A phenylalanine sits at the end of a strand near the target's C-terminus, just ahead of a pair of prolines, and it offered a binder a flat, nonpolar surface to lean on. The target was the sulfur carrier subunit of molybdopterin synthase from Planctomycetota, and the binder was a nanobody. All the structures and binding outcomes described here were computed, and none was measured.

Target sequence: MALLQFHVRLFARARDLAQTDTVCVPVDRAASDGTVTIGELKAALAEQVPALAPLMRNLLFAVGTDYADDSAAVRPTDEIACFPPVSGG

Starting nanobody: QVQLVESGGGVVQTGDSLMLSCTVSGHTSSNNLFGWFRQTPRKQREFVAAINVLYEMIIYGNSVKGRFTVSRDNAKNMVYLRMNSLKPEDTAVYFCAVDLVFRPFQRDPEKYDYWGQGTQVTVSS

Backbone model:
Amino acid sequence: MALLQFHVRLFARARDLAQTDTVCVPVDRAASDGTVTIGELKAALAEQVPALAPLMRNLLFAVGTDYADDSAAVRPTDEIACFPPVSGG
Amino acid sequence: QVQLVESGGGVVQTGDSLMLSCTVSGHTSSNNLFGWFRQTPRKQREFVAAINVLYEMIIYGNSVKGRFTVSRDNAKNMVYLRMNSLKPEDTAVYFCAVDLVFRPFQRDPEKYDYWGQGTQVTVSS
Repeated sequence: MALLQFHVRLFARARDLAQTDTVCVPVDRAASDGTVTIGELKAALAEQVPALAPLMRNLLFAVGTDYADDSAAVRPTDEIACFPPVSGG
Repeated sequence: QVQLVESGGGVVQTGDSLMLSCTVSGHTSSNNLFGWFRQTPRKQREFVAAINVLYEMIIYGNSVKGRFTVSRDNAKNMVYLRMNSLKPEDTAVYFCAVDLVFRPFQRDPEKYDYWGQGTQVTVSS
């Protein structure tokens, strides 16, 4: 069984709404190169943590040190962060 | 326009604990990422730990995870590194640094904007 598991670290309000700082998100579909898009990961995360669904469009995602849009590819070995945007100081 | 000054280094024995402090002055915000790095002669700076208060993001290097704790007191403009279960391989000059542009998981010393002068930690066998 080729179930991909993504560990998403949640910060700030996203963590508070989910009441956990890390969610393991299984995804059973991948591209031919073994990747998933951030958009697909967001859909799976919202299904697993319904409290995040209303904010999901406003949440930022990063893969490693790079902010990622919905089309960005992600692998299970990547570090993934999810957090709300902040106003500049 | 940010000044960082480390303190708390010294000579300790294997198994001891030590707390390093970093006094921060100048203009910073809770959205900055503060990091601790260490360096021995002839090696590149090694990432030790980092903290961003706004997102409560804390990361550790693999060699110190479970033994070291990073924290920040924004009211006092202090960043701390509590080092437990010290080993001889922890001997190094420890540096505090700040990355003014928050990017998650930033471990690359070249991306940090301001640096302290460092404080020596020596762990005897």

Numbering runs sequentially along each chain, with no antibody scheme. The nanobody's CDR2 loop lay against target Phe11, Phe83 and Val86, while CDR3 reached across Arg9, Tyr67 and Ala81. Each design was built on the best so far, the reference, and compared with it. Substituted residues always belong to the nanobody.

## Design 1: CDR2

The first design combined Glu56→Pro, Met57→Thr and Ile58→Leu. Glu56 had formed a salt bridge with target Arg15, Met57 had rested on Phe11, and Ile58 had grazed Arg9. It ranked worse and could not be placed reliably on the target. Proline removes the charge and constrains the backbone, while threonine offers less nonpolar surface, so either might have contributed.

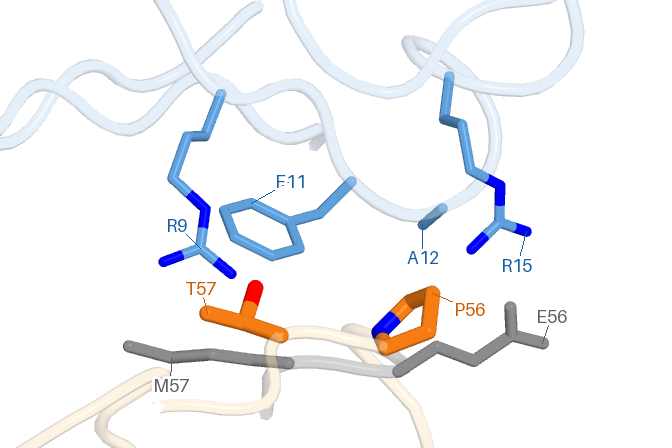
Met57→Thr and Glu56→Pro, overlaid on the earlier pose near target Phe11 and Arg15, with old side chains gray, new ones orange and target residues blue. Throughout, dashed lines are the polar contacts of just the one model drawn; only those that persist from model to model count as bonds in the text.

## Design 2: positions 58, 103 and 107

Next came Ile58→Leu, Arg103→Lys and Arg107→Lys. Ile58 had brushed target Arg9, Arg103 had brushed Thr65 and Tyr67, and Arg107 had paired with Glu79. Predicted binding was weaker, with no dependable pose. Lysine keeps the charge but lacks arginine's reach and broad hydrogen-bonding group, which may have mattered, although Leu58 could also have been responsible.

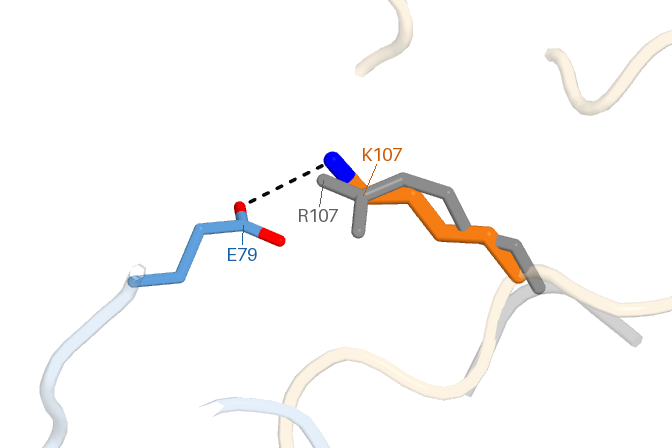
Arg107→Lys beside target Glu79.

## Design 3: position 57

Met57→Phe changed only the CDR2 residue resting on target Phe11. Predicted affinity rose, and this became the reference. Phe57 met the same partner, and a rigid aromatic ring probably fitted against it better than a flexible methionine. In this complex, the backbone of binder Ile58 also hydrogen-bonded to Arg9.

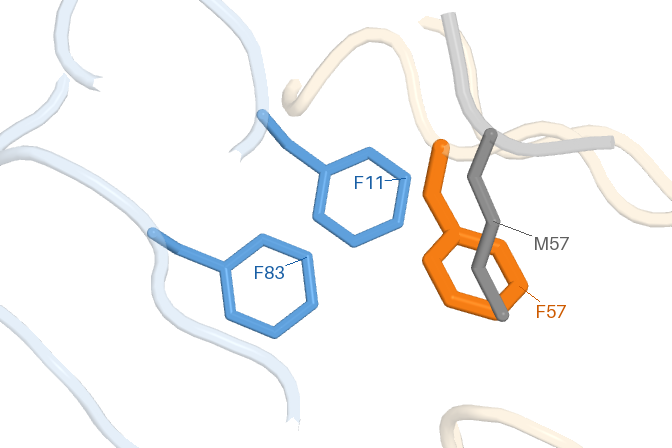
Met57→Phe with target Phe11 and Phe83.

## Design 4: positions 54, 102 and 104

Leu54→Ile came with Phe102→Ile and Pro104→His. Leu54 had touched target Val86. In CDR3, Phe102 had lain against Phe83 and made a backbone hydrogen bond to Tyr67, while Pro104 had nestled among Ala62, Tyr67 and Phe83. The design was far less likely to bind, by the model, and its placement was uncertain. Losing an aromatic ring and putting a bulky, polar histidine in proline's place were both plausible causes.

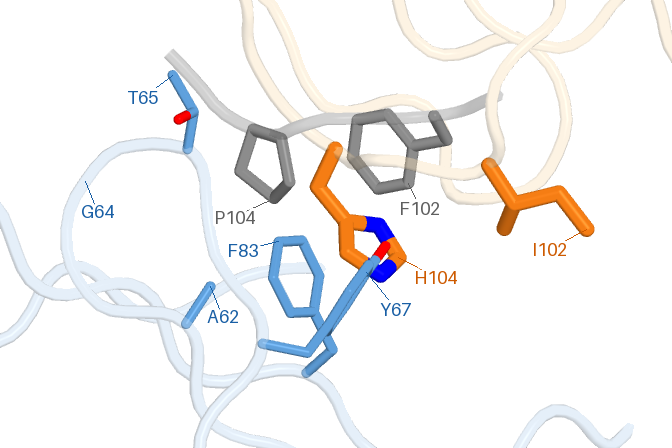
Pro104→His and Phe102→Ile, superposed on the earlier pose near target Ala62, Tyr67 and Phe83.

## Design 5: positions 56, 59 and 102

Glu56→Asp shortened the partner of target Arg15, Ile59→Trp enlarged a residue that skimmed Arg9, and Phe102→Arg replaced the ring on Phe83. The result was far inferior by the score, and no trustworthy complex emerged. A charge probably suited that aromatic surface poorly, though the other substitutions could have shared the blame.

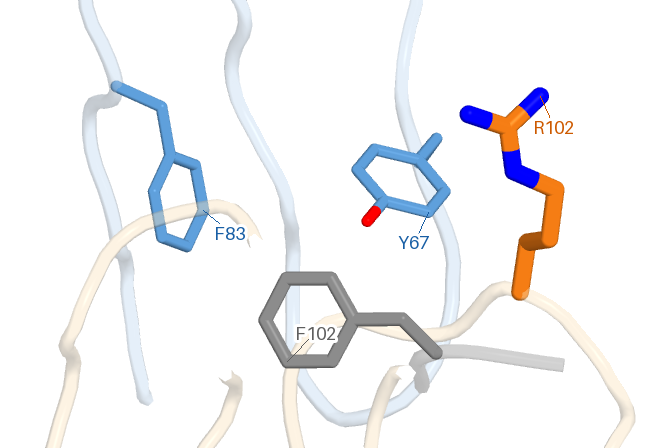
Phe102→Arg, set on the earlier pose beside target Tyr67 and Phe83.

## Design 6: positions 55, 57 and 105

Here the substitutions were Tyr55→Val, Phe57→Val and Phe105→His. Tyr55 had covered target Phe83 and Val86, Phe57 had covered Phe11, and Phe105 had lain among Arg9, Gly64, Glu79, Ile80 and Ala81. Predicted affinity fell sharply, leaving the pose unresolved. The small valines and more polar histidine presumably gave up too much nonpolar contact between them.

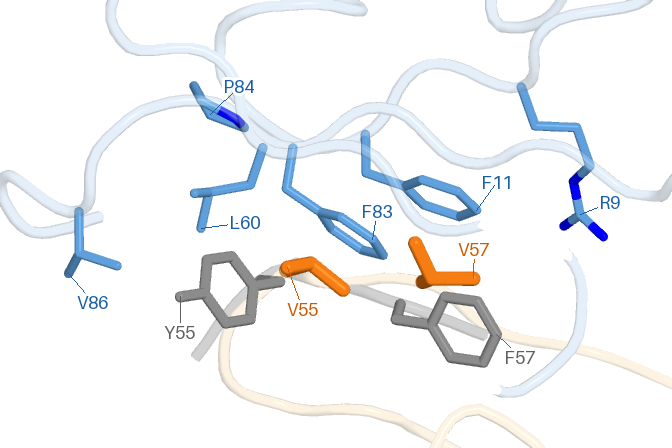
Tyr55→Val and Phe57→Val, overlaid on the earlier pose near target Phe11, Phe83 and Val86.

## Design 7: positions 30, 57 and 58

Ser30→Asp altered a CDR1 residue with no steady target contact. It accompanied Phe57→Met, against target Phe11, and Ile58→Ala, at the backbone bond to Arg9. This design ranked worse. Met57 still touched Phe11, but Ala58 only grazed Arg9, and Asp30 found no lasting partner. Binder Phe105 gained contact with Phe11, while Pro104 lost Tyr67. Undoing the earlier gain at 57 probably explained part of the decline.

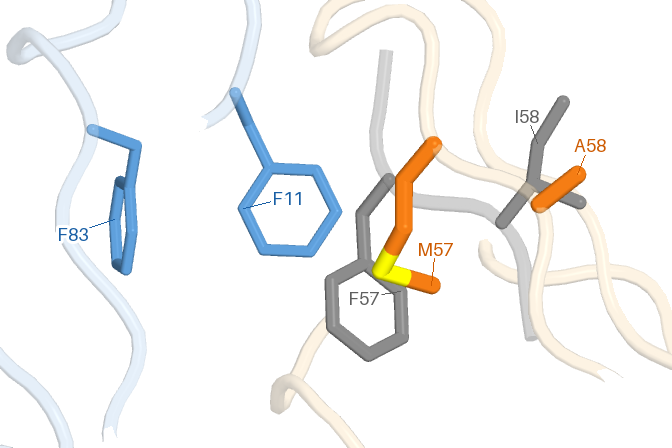
Phe57→Met and Ile58→Ala, with target Phe11 and Phe83.

## Design 8: positions 55, 56 and 105

Tyr55→Lys, Glu56→Gly and Phe105→Leu replaced, respectively, the ring over target Phe83 and Val86, the acid paired with Arg15, and the ring beside Arg9 and Ala81. Predicted binding was much weaker, and the model settled on no clear arrangement. Lysine seemed ill-suited to a nonpolar patch, but the missing acid and smaller leucine were also suspects.

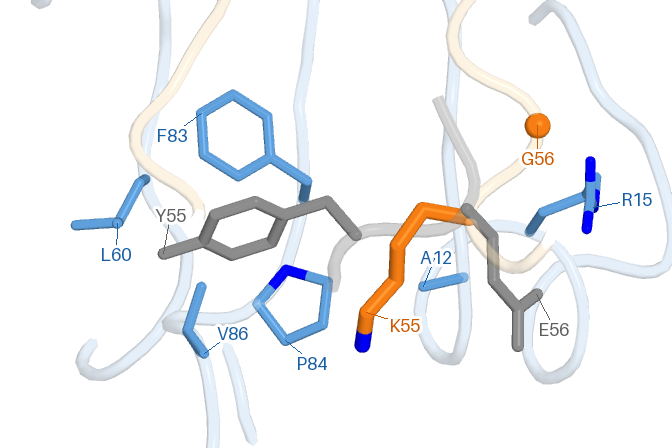
Tyr55→Lys and Glu56→Gly near target Arg15, Phe83 and Val86.

## Design 9: positions 56, 57 and 102

This design carried Glu56→Tyr, Phe57→Val and Phe102→Met, at residues that had engaged target Arg15, Phe11, and Tyr67 with Phe83, respectively. It ranked far worse and lacked a reliable pose. Valine and methionine are both hydrophobic, so ring shape may have mattered, although the salt-bridging acid was removed as well.

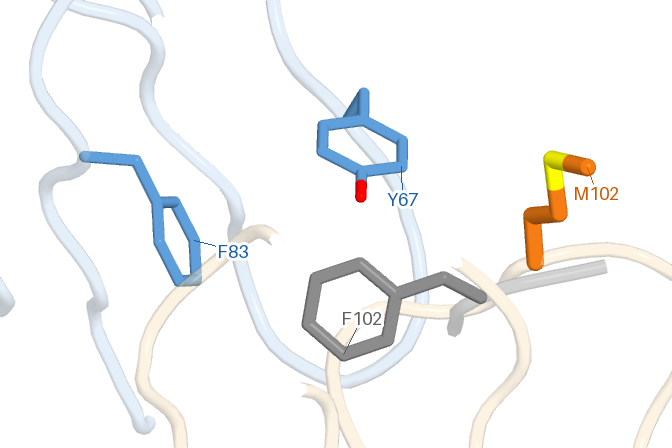
Phe102→Met, superposed on the earlier pose beside target Tyr67 and Phe83.

## Design 10: positions 56, 105 and 107

Glu56→Ile and Arg107→Asn removed the charges facing target Arg15 and Glu79, and Phe105→Gln replaced the ring lying across Arg9 and Ala81. By the model, binding became far less likely, and the complex was poorly defined. Giving up charge pairing and aromatic packing together probably left too little to hold the loops in place.

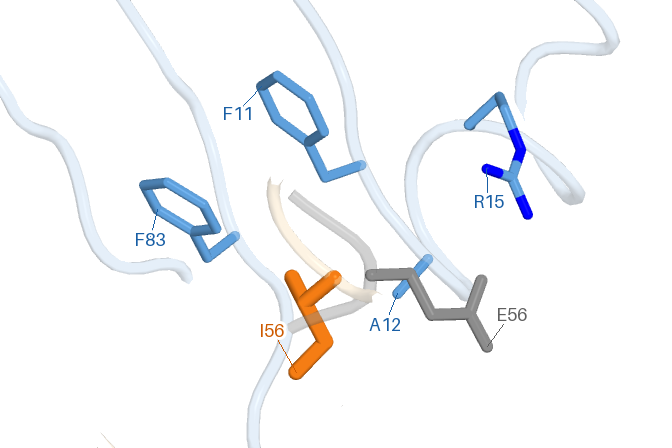
Glu56→Ile, set on the earlier pose near target Phe11 and Arg15.

## Design 11: positions 54, 102 and 104

Leu54→Val shortened the residue on target Val86, Phe102→Tyr added a hydroxyl to the ring on Phe83, and Pro104→Val changed the residue against Ala62, Tyr67 and Phe83. Predicted affinity fell steeply, with no convincing placement. These were modest chemical changes, which hinted at a tight fit or a need for proline's hold on the CDR3 backbone.

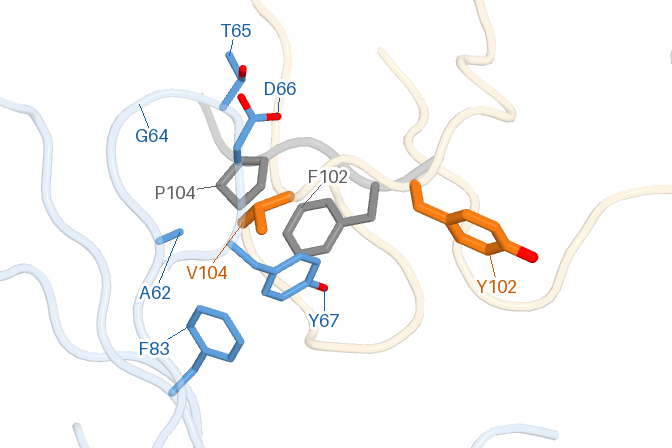
Pro104→Val and Phe102→Tyr near target Ala62, Tyr67 and Phe83.

## Design 12: positions 53, 54 and 109

Val53→Trp and Pro109→Ala changed residues without steady target contacts, while Leu54→Ile changed the one on target Val86. The design was superior by the score and became the reference. Ile54 stayed on Val86, and Trp53 and Ala109 made no lasting contact. Elsewhere in the binder, Asn31 now touched Val86, Tyr55 hydrogen-bonded to the Val86 backbone, and Phe102 reached Phe11.

The loops may have settled more closely, though no single substitution could be credited. Since Ile54 was tolerated here, the CDR3 substitutions looked the likelier trouble in design 4.

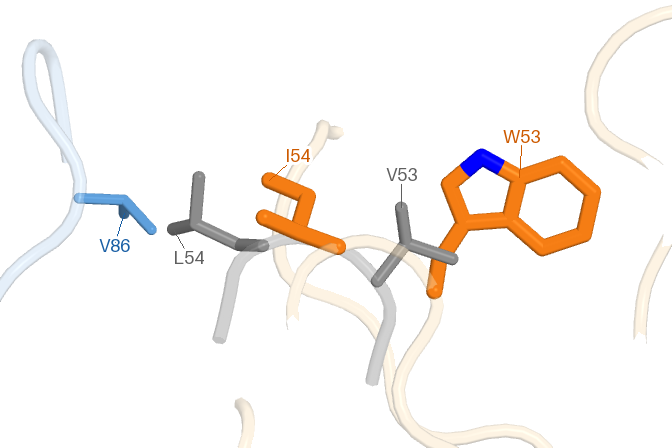
Leu54→Ile and Val53→Trp, with target Val86.

## Design 13: positions 54, 58 and 102

Ile54→Val, Ile58→Met and Phe102→Glu followed. Ile54 had touched target Val86, Ile58 had bonded through its backbone to Arg9, and Phe102 had lain against Phe11 and Phe83 while bonding to Tyr67. This design ranked far worse, and its pose was uncertain. Burying a carboxylate against aromatic rings would be costly, making Glu102 the likeliest cause, though it was not tested alone.

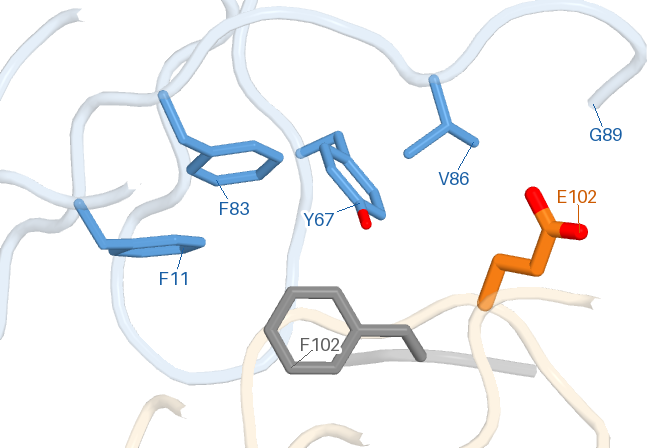
Phe102→Glu, overlaid on the earlier pose near target Phe11, Tyr67 and Phe83.

## Design 14: position 58

Ile58→Thr, on its own, changed the residue whose backbone bonded to target Arg9. Predicted binding was about the same, so the reference stayed. Thr58 kept the bond, as seemed reasonable for a main-chain interaction and a similarly branched side chain.

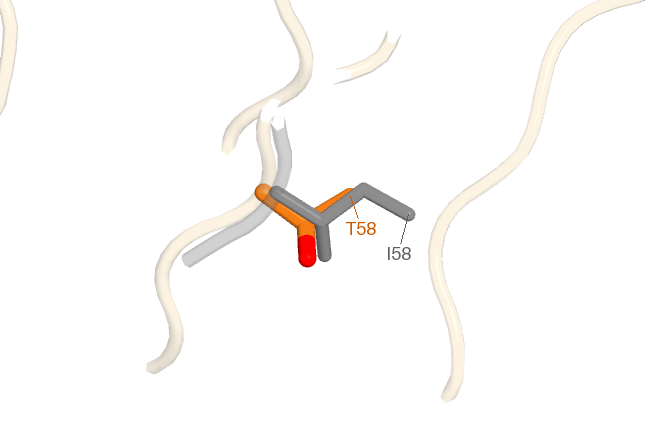
Ile58→Thr, with no target residue close enough to be drawn.

## Design 15: positions 58, 59 and 99

Ile58→Thr returned with Ile59→Leu and Asp99→Ala. Ile58 had made the backbone bond to target Arg9, Ile59 had skimmed that arginine, and CDR3's Asp99 had no steady contact. Predicted affinity rose greatly, making this the reference. Thr58 retained the bond, neither Leu59 nor Ala99 held a target contact, and binder Arg103 gained a hydrogen bond to the backbone of Thr65.

Because Thr58 alone had been neutral, the gain probably required Leu59, Ala99 or both. Removing the aspartate might have let CDR3 settle differently, but the contacts did not establish that.

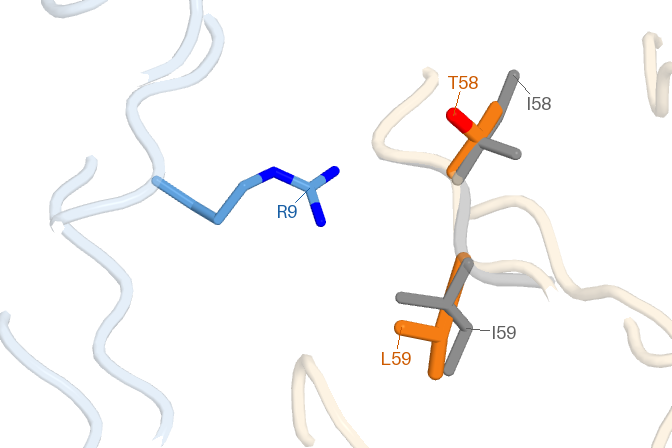
Ile58→Thr and Ile59→Leu beside target Arg9.

## Design 16: position 58

Thr58→Val swapped a hydroxyl for a methyl group on the residue bonded to target Arg9. The design was inferior by the score. Val58 kept the backbone bond, so the contacts did not explain the loss. A simple need for polarity was doubtful too, since isoleucine had matched threonine in the earlier background.

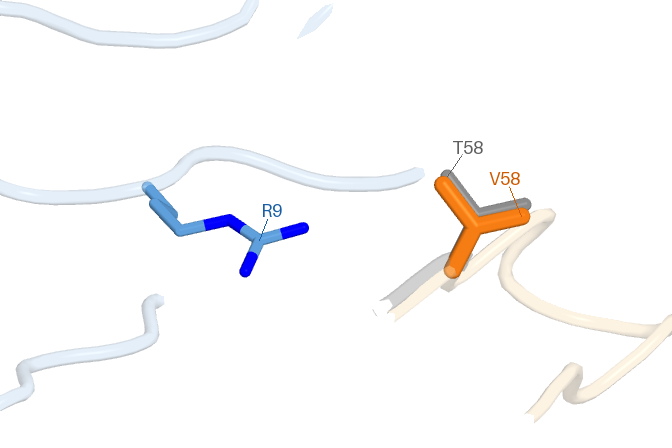
Thr58→Val beside target Arg9.

## What the predictions favored

Design 15 was the best overall, ranking far better than the start and with a confidently predicted interface. It carried Val53→Trp, Leu54→Ile, Met57→Phe, Ile58→Thr, Ile59→Leu, Asp99→Ala and Pro109→Ala.

Final nanobody: QVQLVESGGGVVQTGDSLMLSCTVSGHTSSNNLFGWFRQTPRKQREFVAAINWIYEFTLYGNSVKGRFTVSRDNAKNMVYLRMNSLKPEDTAVYFCAVALVFRPFQRDAEKYDYWGQGTQVTVSS

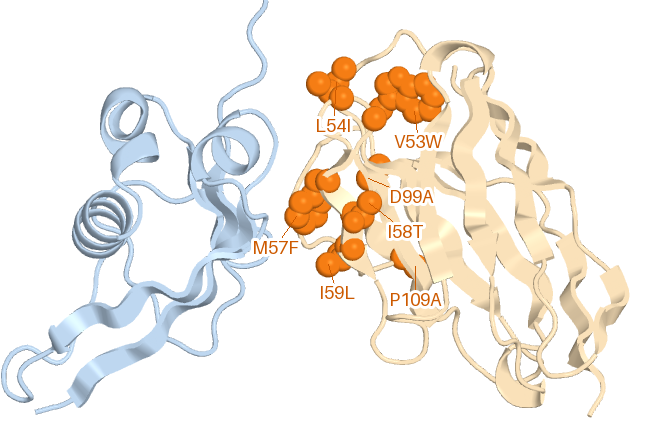
The final complex, with the target pale blue, the binder pale orange and side chains that differ from the start shown as orange spheres.

The predictions favored aromatic rings around target Phe11 and Phe83. Binder Tyr55 and Phe102 touched both, while Phe57, the only substitution to improve the ranking when tested alone, lay on Phe11 and Arg9. Compact Pro104 fitted against Ala62, Ala81 and Phe83, and Phe105 covered the neighboring surface from Arg9 to Ala81.

Polar contacts completed the interface. Tyr55 bonded to the backbone of target Pro84 and Val86, Arg103 to that of Thr65, and Arg107 paired with Glu79. The backbones of Thr58 and Phe102 bonded to Arg9 and Tyr67. Every design replacing Glu56 ranked lower, although its salt bridge to Arg15 was not among the final contacts.

The predictions argued against shrinking or charging the aromatic positions, replacing Pro104, or exchanging Thr58 for valine, though most of these warnings came from combined substitutions. They favored keeping the aromatic core and varying the loop residues around it, where changes with little direct target contact accompanied the largest computed gain.